The target was acylphosphatase from Gammaproteobacteria.

Target sequence: MTQICQKVIVKGMVQGVGFRYHTCHEGLKLGLTGYAKNLYDGSVEVVACGDKGRVEALCEWLTQGPRTATVDSVTEEPCEQNTMYSGFEIR

Starting minibinder sequence: MSKKERKKYKKEFTEMIKELFELIARQQFGMTLSKKEVDDMMDELLKVLSTPKYKKDVENMGDDDEANARIYDAGQKVAEKAGKKIYEKRKAAR

Predicted complex (target, then binder):
Amino acid sequence: MTQICQKVIVKGMVQGVGFRYHTCHEGLKLGLTGYAKNLYDGSVEVVACGDKGRVEALCEWLTQGPRTATVDSVTEEPCEQNTMYSGFEIR
Amino acid sequence: MSKKERKKYKKEFTEMIKELFELIARQQFGMTLSKKEVDDMMDELLKVLSTPKYKKDVENMGDDDEANARIYDAGQKVAEKAGKKIYEKRKAAR
């Protein structure tokens, strides 16, 4: 079992459409921790930590998101690997 | 949002909250909840949502992403608090 943290920036019509709490819910279903946070530029920052395969599954889900969102891109960014999260937070 | 769409949304959101209760119990406490325990947690959430703090959020549920997010977050907190109580009760009964 390989534990990783991955940060992604999700762009598109992803704020005001339930994206954050659906993302948190999907993360919890996959046994992941982390957060989903609205950014000033209209994108959503997602950090997901846990089993590598399950983190990858969340990132694949994020390419579509909930039916109320339109996702244009999901882009990986550097993520601190030592961070511990107790749940999957909405920020 | 139409009246019909709002009713469907509230139903789907309620089922998501019940699933959230079970996910938190499993993830944080290694527990599977009974139907009664899920219903009791829902009752606790509804009590929290009846306070003045959440009045606007409940009124705007479905239409305001921030309101929806705060209600979901309240559900997480209820699940954590109630789950801890159930966990300690089960541990003490051993």

None of these binders was made or assayed; their structures and binding effects are all predictions.

## Design 1: D65L

Asp65, on binder helix 4, lay against the target's Gly16, hydrogen-bonded to the Gly18 backbone and formed a salt bridge with Arg20. Substituting leucine caused a large predicted loss, and the starting design remained the incumbent, the best so far. No reliable bound arrangement emerged. Leucine is similar in size but has no charge or side-chain hydrogen bonding, so the carboxylate probably mattered.

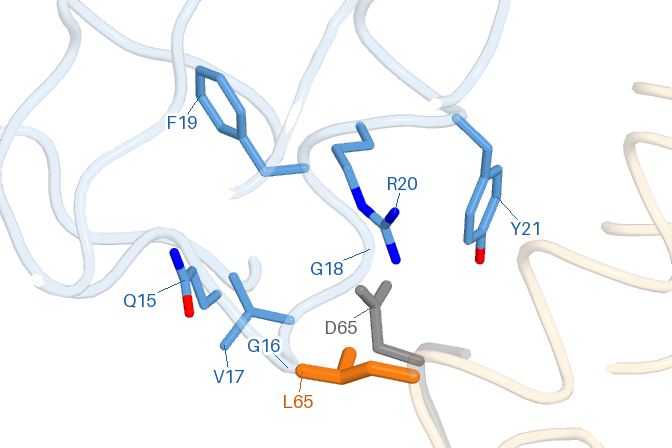
D65L overlaid on the incumbent's pose, with the old side chain gray, the new one orange and target residues, including Gly16, Gly18 and Arg20, blue. In every panel, a dashed line is a polar contact in that particular model; a bond that most other predictions lack is treated as absent in the text.

## Design 2: Y72W

Tryptophan replaced Tyr72 of binder helix 4, which packed against target Tyr21, His25 and Ile90 and hydrogen-bonded to His25. Predicted affinity fell. Trp72 kept the packing but not the hydrogen bond. Elsewhere, binder Glu19 lost contact with target Lys29 and binder Gln76 lost its bond to the target's Phe88 backbone, while binder Asp65 gained one to the target's Gly16 backbone. The larger ring may have shifted the helices.

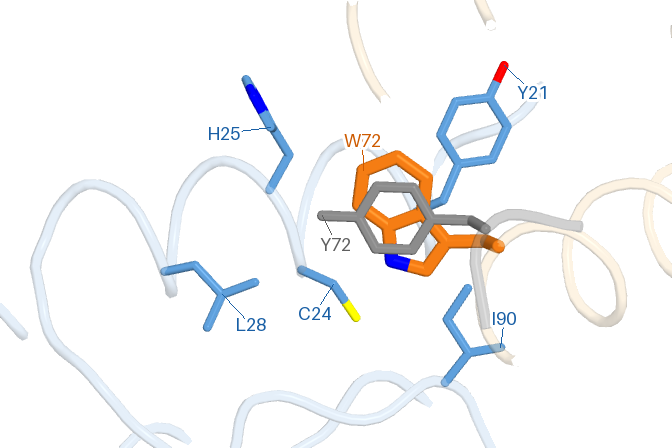
Y72W among target Tyr21, His25 and Ile90.

## Design 3: E19H and D65S

Histidine replaced Glu19 of binder helix 1, which hydrogen-bonded to target His25 and rested against it and Lys29. Serine replaced Asp65, the partner of target Gly16, Gly18 and Arg20. The design scored far below the incumbent and could not be placed on the target with confidence. Removing the carboxylate at position 65 was a plausible cause, although neither substitution was tested alone.

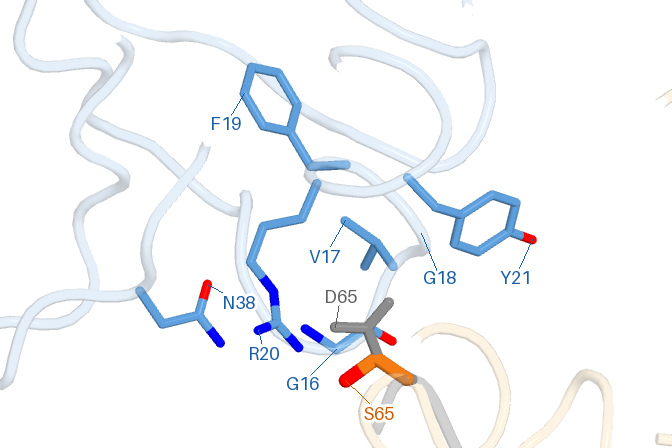
D65S overlaid on the incumbent's pose, near target Gly16, Gly18 and Arg20.

## Design 4: L20I

Leu20 on binder helix 1, which only grazed target His25 and Leu28, became isoleucine. The modelled interface deteriorated. Ile20 brushed His25 alone, and binder Gln28 gained a hydrogen bond to the target's Ser86 backbone. These small changes did not readily explain the loss, though branching closer to the backbone may have suited the helix less well.

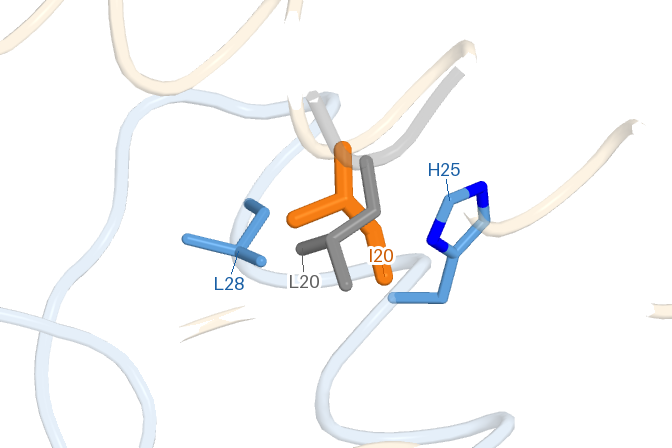
L20I beside target His25 and Leu28.

## Design 5: Y72L

Leucine took the place of binder Tyr72, whose ring met target Tyr21, His25 and Ile90. Predicted affinity fell sharply, and the binding geometry became uncertain. Hydrophobicity alone seemed insufficient here, since leucine lacks tyrosine's reach, its flat aromatic face and a hydroxyl to offer the target histidine.

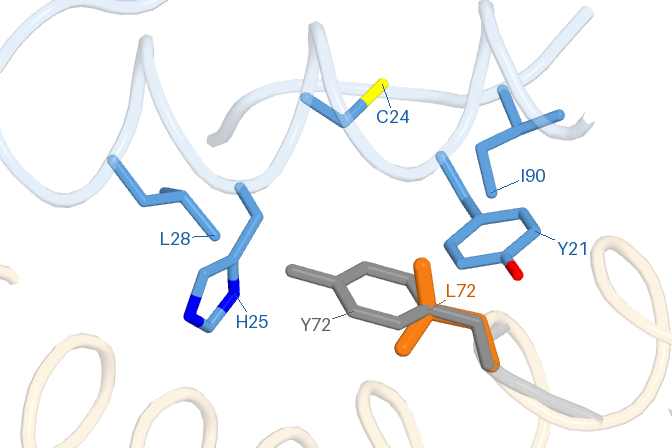
Y72L superimposed on the incumbent's pose, with target Tyr21, His25 and Ile90.

## Design 6: Q28D

Gln28 of binder helix 1, in light contact with target Ser86, was changed to aspartate. The design scored about level with the incumbent, which was retained. Asp28 made no persistent contact with the target, suggesting that this peripheral position contributed little.

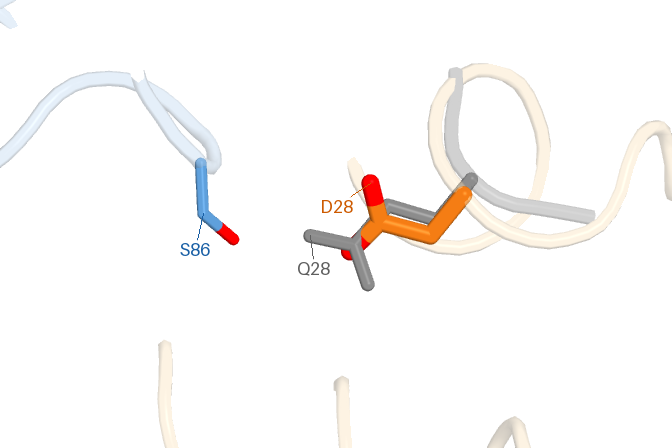
Q28D near target Ser86.

## Design 7: Y9F

Tyr9 on binder helix 1 hydrogen-bonded to target Tyr21, and substituting phenylalanine removed its hydroxyl. The result was a predicted gain, making this design the incumbent. Phe9 only skimmed Tyr21, so no new contact accounted for the improvement. A polar group must shed water to form an interfacial hydrogen bond, and perhaps this bond had not repaid that cost.

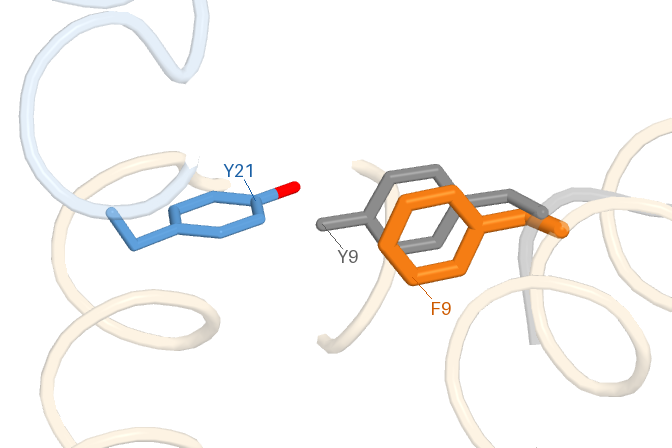
Y9F next to target Tyr21.

## Design 8: L20Y and D65L

Tyrosine replaced binder Leu20, at the fringe of target His25 and Leu28. Leucine replaced Asp65, which in this incumbent touched target Gly16 and bonded to the Gly18 backbone. A large predicted loss followed, with no dependable model of the complex. D65L had done the same alone and was probably sufficient, leaving the effect of L20Y unknown.

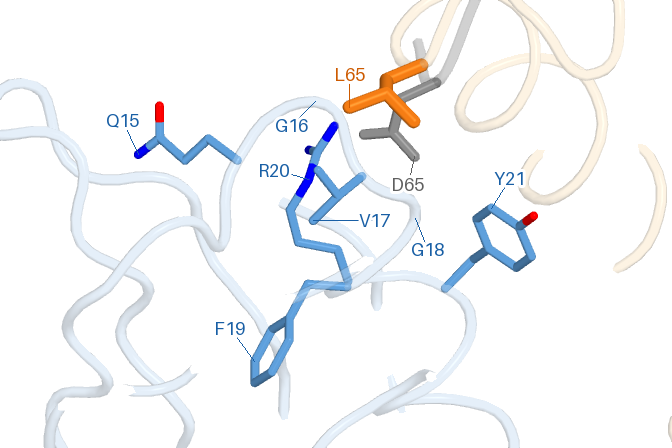
D65L laid over the incumbent's pose, alongside target Gln15 through Tyr21.

## Design 9: E19D and E66L

Binder Glu19, which packed against and hydrogen-bonded to target His25, was shortened to aspartate. Glu66 on binder helix 4, salt-bridged to target Arg20, became leucine. Together they scored below the incumbent. Asp19 preserved both interactions with His25, whereas Leu66 hardly reached Arg20. The missing charge pair was a likely contributor, but the substitutions were not separated.

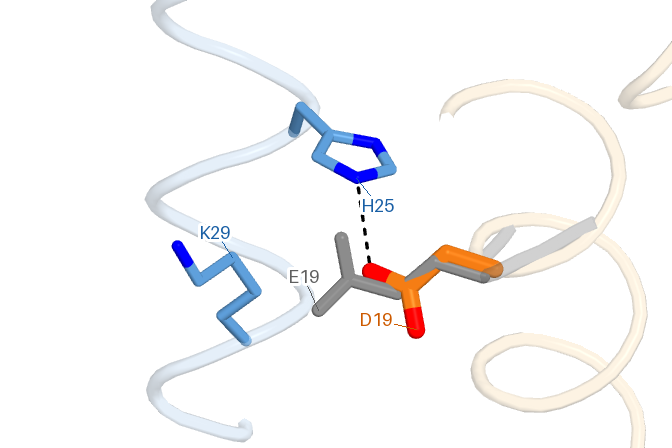
E19D with target His25 and Lys29.

## Design 10: K10I and A69V

Isoleucine replaced Lys10 of binder helix 1, which had no lasting target contact, and valine replaced Ala69 of helix 4, which sat against target Ile90. Predicted affinity rose, and both substitutions joined Y9F in the incumbent. Ile10 stayed off the interface, while Val69 still met Ile90. Valine may have covered that hydrophobic side chain more fully, although an indirect benefit from K10I could not be excluded.

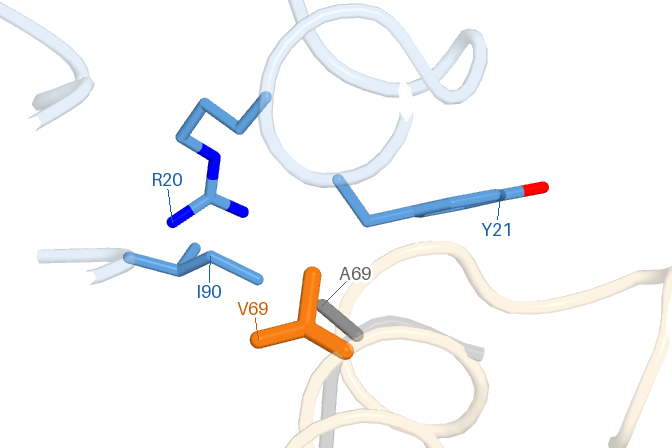
A69V beside target Arg20, Tyr21 and Ile90.

## Design 11: D65E

Binder Asp65, engaged with target Gly16, Gly18 and Arg20, was lengthened to glutamate. This brought a predicted loss. Glu65 kept the Arg20 salt bridge and lay against both glycines, but its hydrogen bonding moved from the Gly18 backbone to those of target Gly16 and Val17. Keeping the charge apparently cost less than substituting leucine, yet the shorter aspartate seemed to fit this loop better.

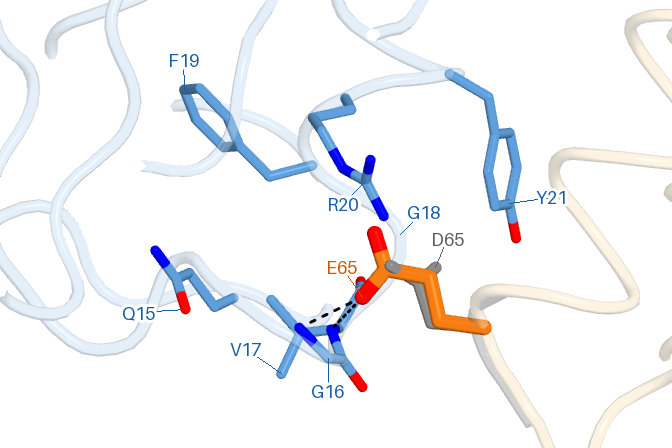
D65E with target Gly16, Val17, Gly18 and Arg20.

## Design 12: L23Q

Glutamine was substituted for Leu23, which leaned from binder helix 1 onto target Leu28 and Lys29. The modelled interface deteriorated greatly. Gln23 touched the same residues, so the difference probably lay in their chemistry. A leucine and the hydrocarbon stem of a lysine offer a polar amide little compensation for leaving water.

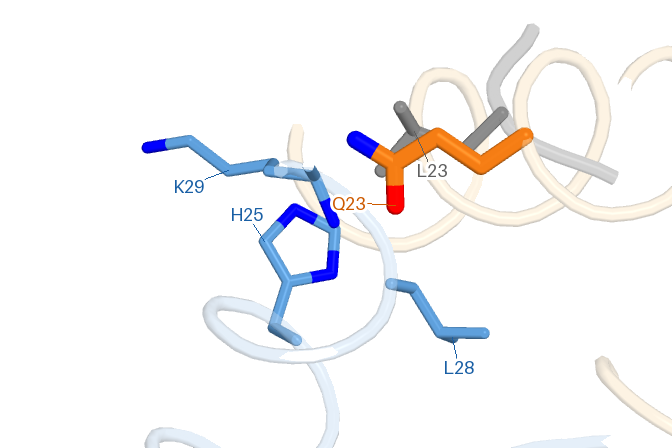
L23Q near target His25, Leu28 and Lys29.

## Design 13: F9Y and E66Q

Binder Phe9, in slight contact with target Tyr21, reverted to tyrosine, while Glu66, the salt-bridge partner of target Arg20, became glutamine. The pair scored far below the incumbent. Tyr9 regained its hydrogen bond to Tyr21, Gln66 held Arg20 through a hydrogen bond instead of a salt bridge, and binder Glu19 picked up contact with target Lys29. Undoing Y9F probably explained part of the loss, and neutralizing position 66 may have added to it.

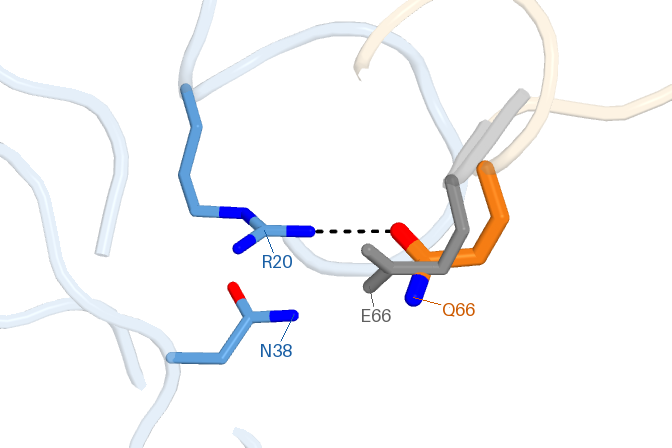
E66Q beside target Arg20 and Asn38.

## Design 14: M16Q

Met16 on binder helix 1 nestled among target Tyr21, His22 and His25. With glutamine in its place, predicted affinity fell steeply. Gln16 retained contact with Tyr21 and His25 but lost His22. Methionine's flexible, nonpolar chain and polarizable sulfur likely suited this cluster of rings better than an amide of similar length.

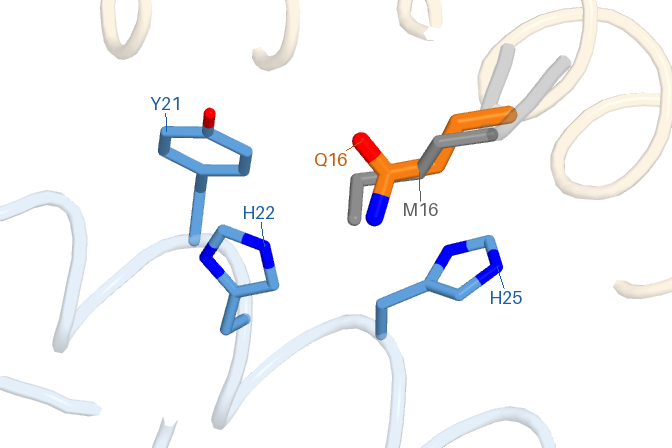
M16Q among target Tyr21, His22 and His25.

## Design 15: D73T

Threonine replaced Asp73 of binder helix 4, which made only glancing contact with target Ile90. The design scored above the incumbent and succeeded it. Thr73 touched Ile90 just as lightly, so the contacts left the gain unexplained. Removing a charge from the edge of a hydrophobic patch was one possible reason.

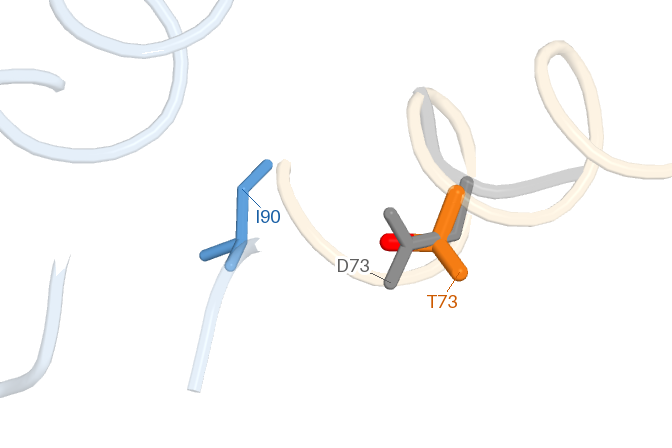
D73T next to target Ile90.

## Design 16: M16Y and Y72S

Binder Met16, set against target Tyr21, His22 and His25, became tyrosine. Serine replaced Tyr72, which now packed against target Cys24 as well as Tyr21, His25 and Ile90, and still hydrogen-bonded to His25. The predicted loss was large, and no convincing binding mode remained. Serine probably left a gap and tyrosine may have crowded position 16, but their shares could not be assigned.

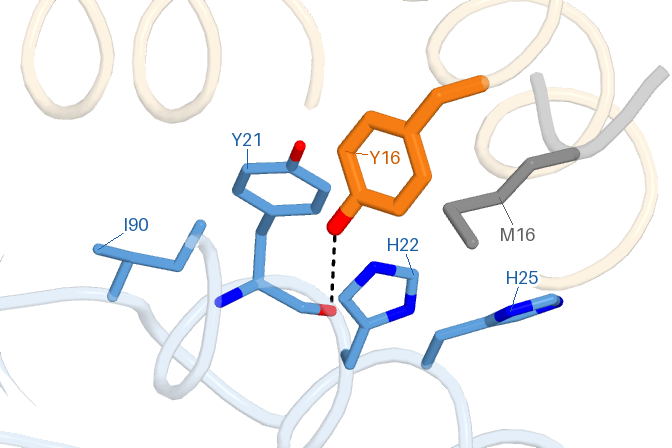
M16Y with target Tyr21, His22, His25 and Ile90.

## Design 17: Y72R

Arginine was substituted for binder Tyr72 at the patch formed by target Tyr21, Cys24, His25 and Ile90. The design scored far below the incumbent, and its position on the target was unresolved. Although arginine is long and can form hydrogen bonds, it probably placed a charge where the surface favored a neutral aromatic ring.

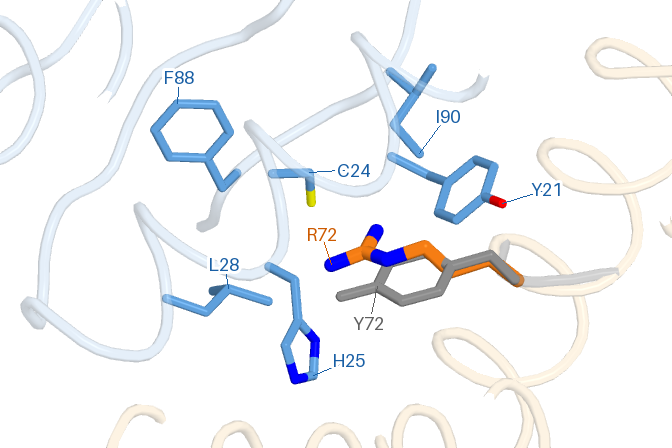
Y72R overlaid on the incumbent's pose, among target Tyr21, Cys24, His25 and Ile90.

## Design 18: N68L and Y72D

On binder helix 4, leucine replaced Asn68, which rested on target Tyr21, and aspartate replaced Tyr72, which contacted target Tyr21, Cys24, His25 and Ile90. Predicted affinity dropped sharply, with no trustworthy bound structure. Losing the ring at position 72 was a likely cause, given the other substitutions there, while the effect of N68L remained unknown.

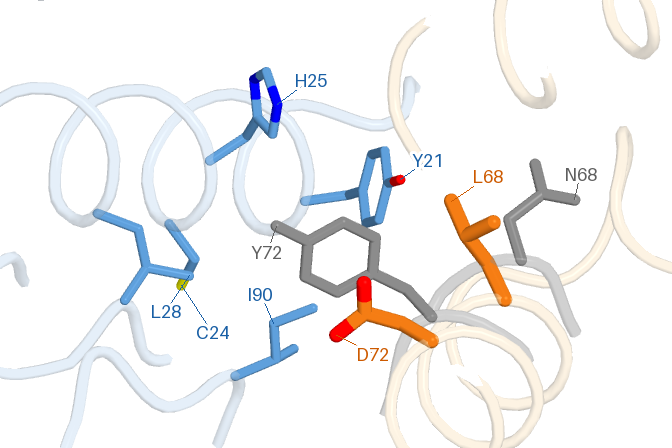
Y72D and N68L near target Tyr21, Cys24, His25 and Ile90.

## The final design and the target's preferences

Design 15 was the best overall. It carried Y9F, K10I, A69V and D73T, scored far above the starting design and had a confidently predicted interface.

Final sequence: MSKKERKKFIKEFTEMIKELFELIARQQFGMTLSKKEVDDMMDELLKVLSTPKYKKDVENMGDDDEANVRIYTAGQKVAEKAGKKIYEKRKAAR

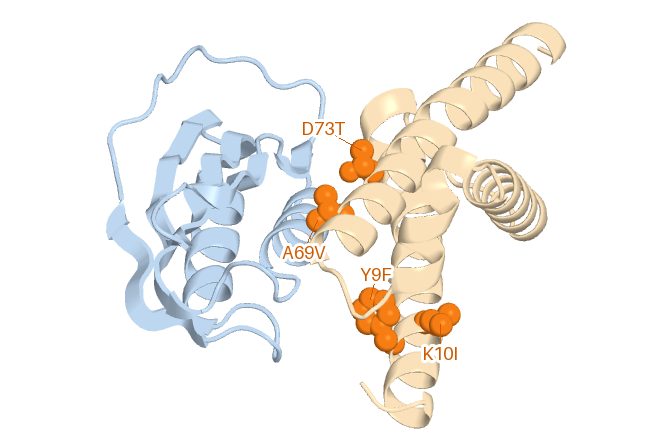
The whole final complex, with the target pale blue, the binder pale orange and side chains that differ from the start as orange spheres.

On binder helix 4, the predictions favored tyrosine at position 72, combining aromatic packing against target Tyr21, Cys24, His25 and Ile90 with a hydrogen bond to His25. They favored aspartate at 65 for the target's Gly16 to Gly18 loop and Arg20. Glutamate at 66, also facing Arg20, and valine at 69, against Ile90, were supported only by paired substitutions.

On binder helix 1, they favored nonpolar side chains: methionine at 16 among target Tyr21, His22 and His25, and leucine at 23 against target Leu28 and Lys29. At the binder's margins, Phe9, Leu20 and Thr73 were preferred. Binder Glu19, Ile24 and Asn68 contacted target His25, Leu28 and Tyr21, respectively, and binder Gln27 and Gln76 bonded to the target backbone at Leu32 and Phe88, but none of these was varied alone.

The predictions argued against replacing the tyrosine at 72, lengthening or neutralizing the acid at 65, putting polar amides at 16 or 23 and, less certainly, removing the charge at 66.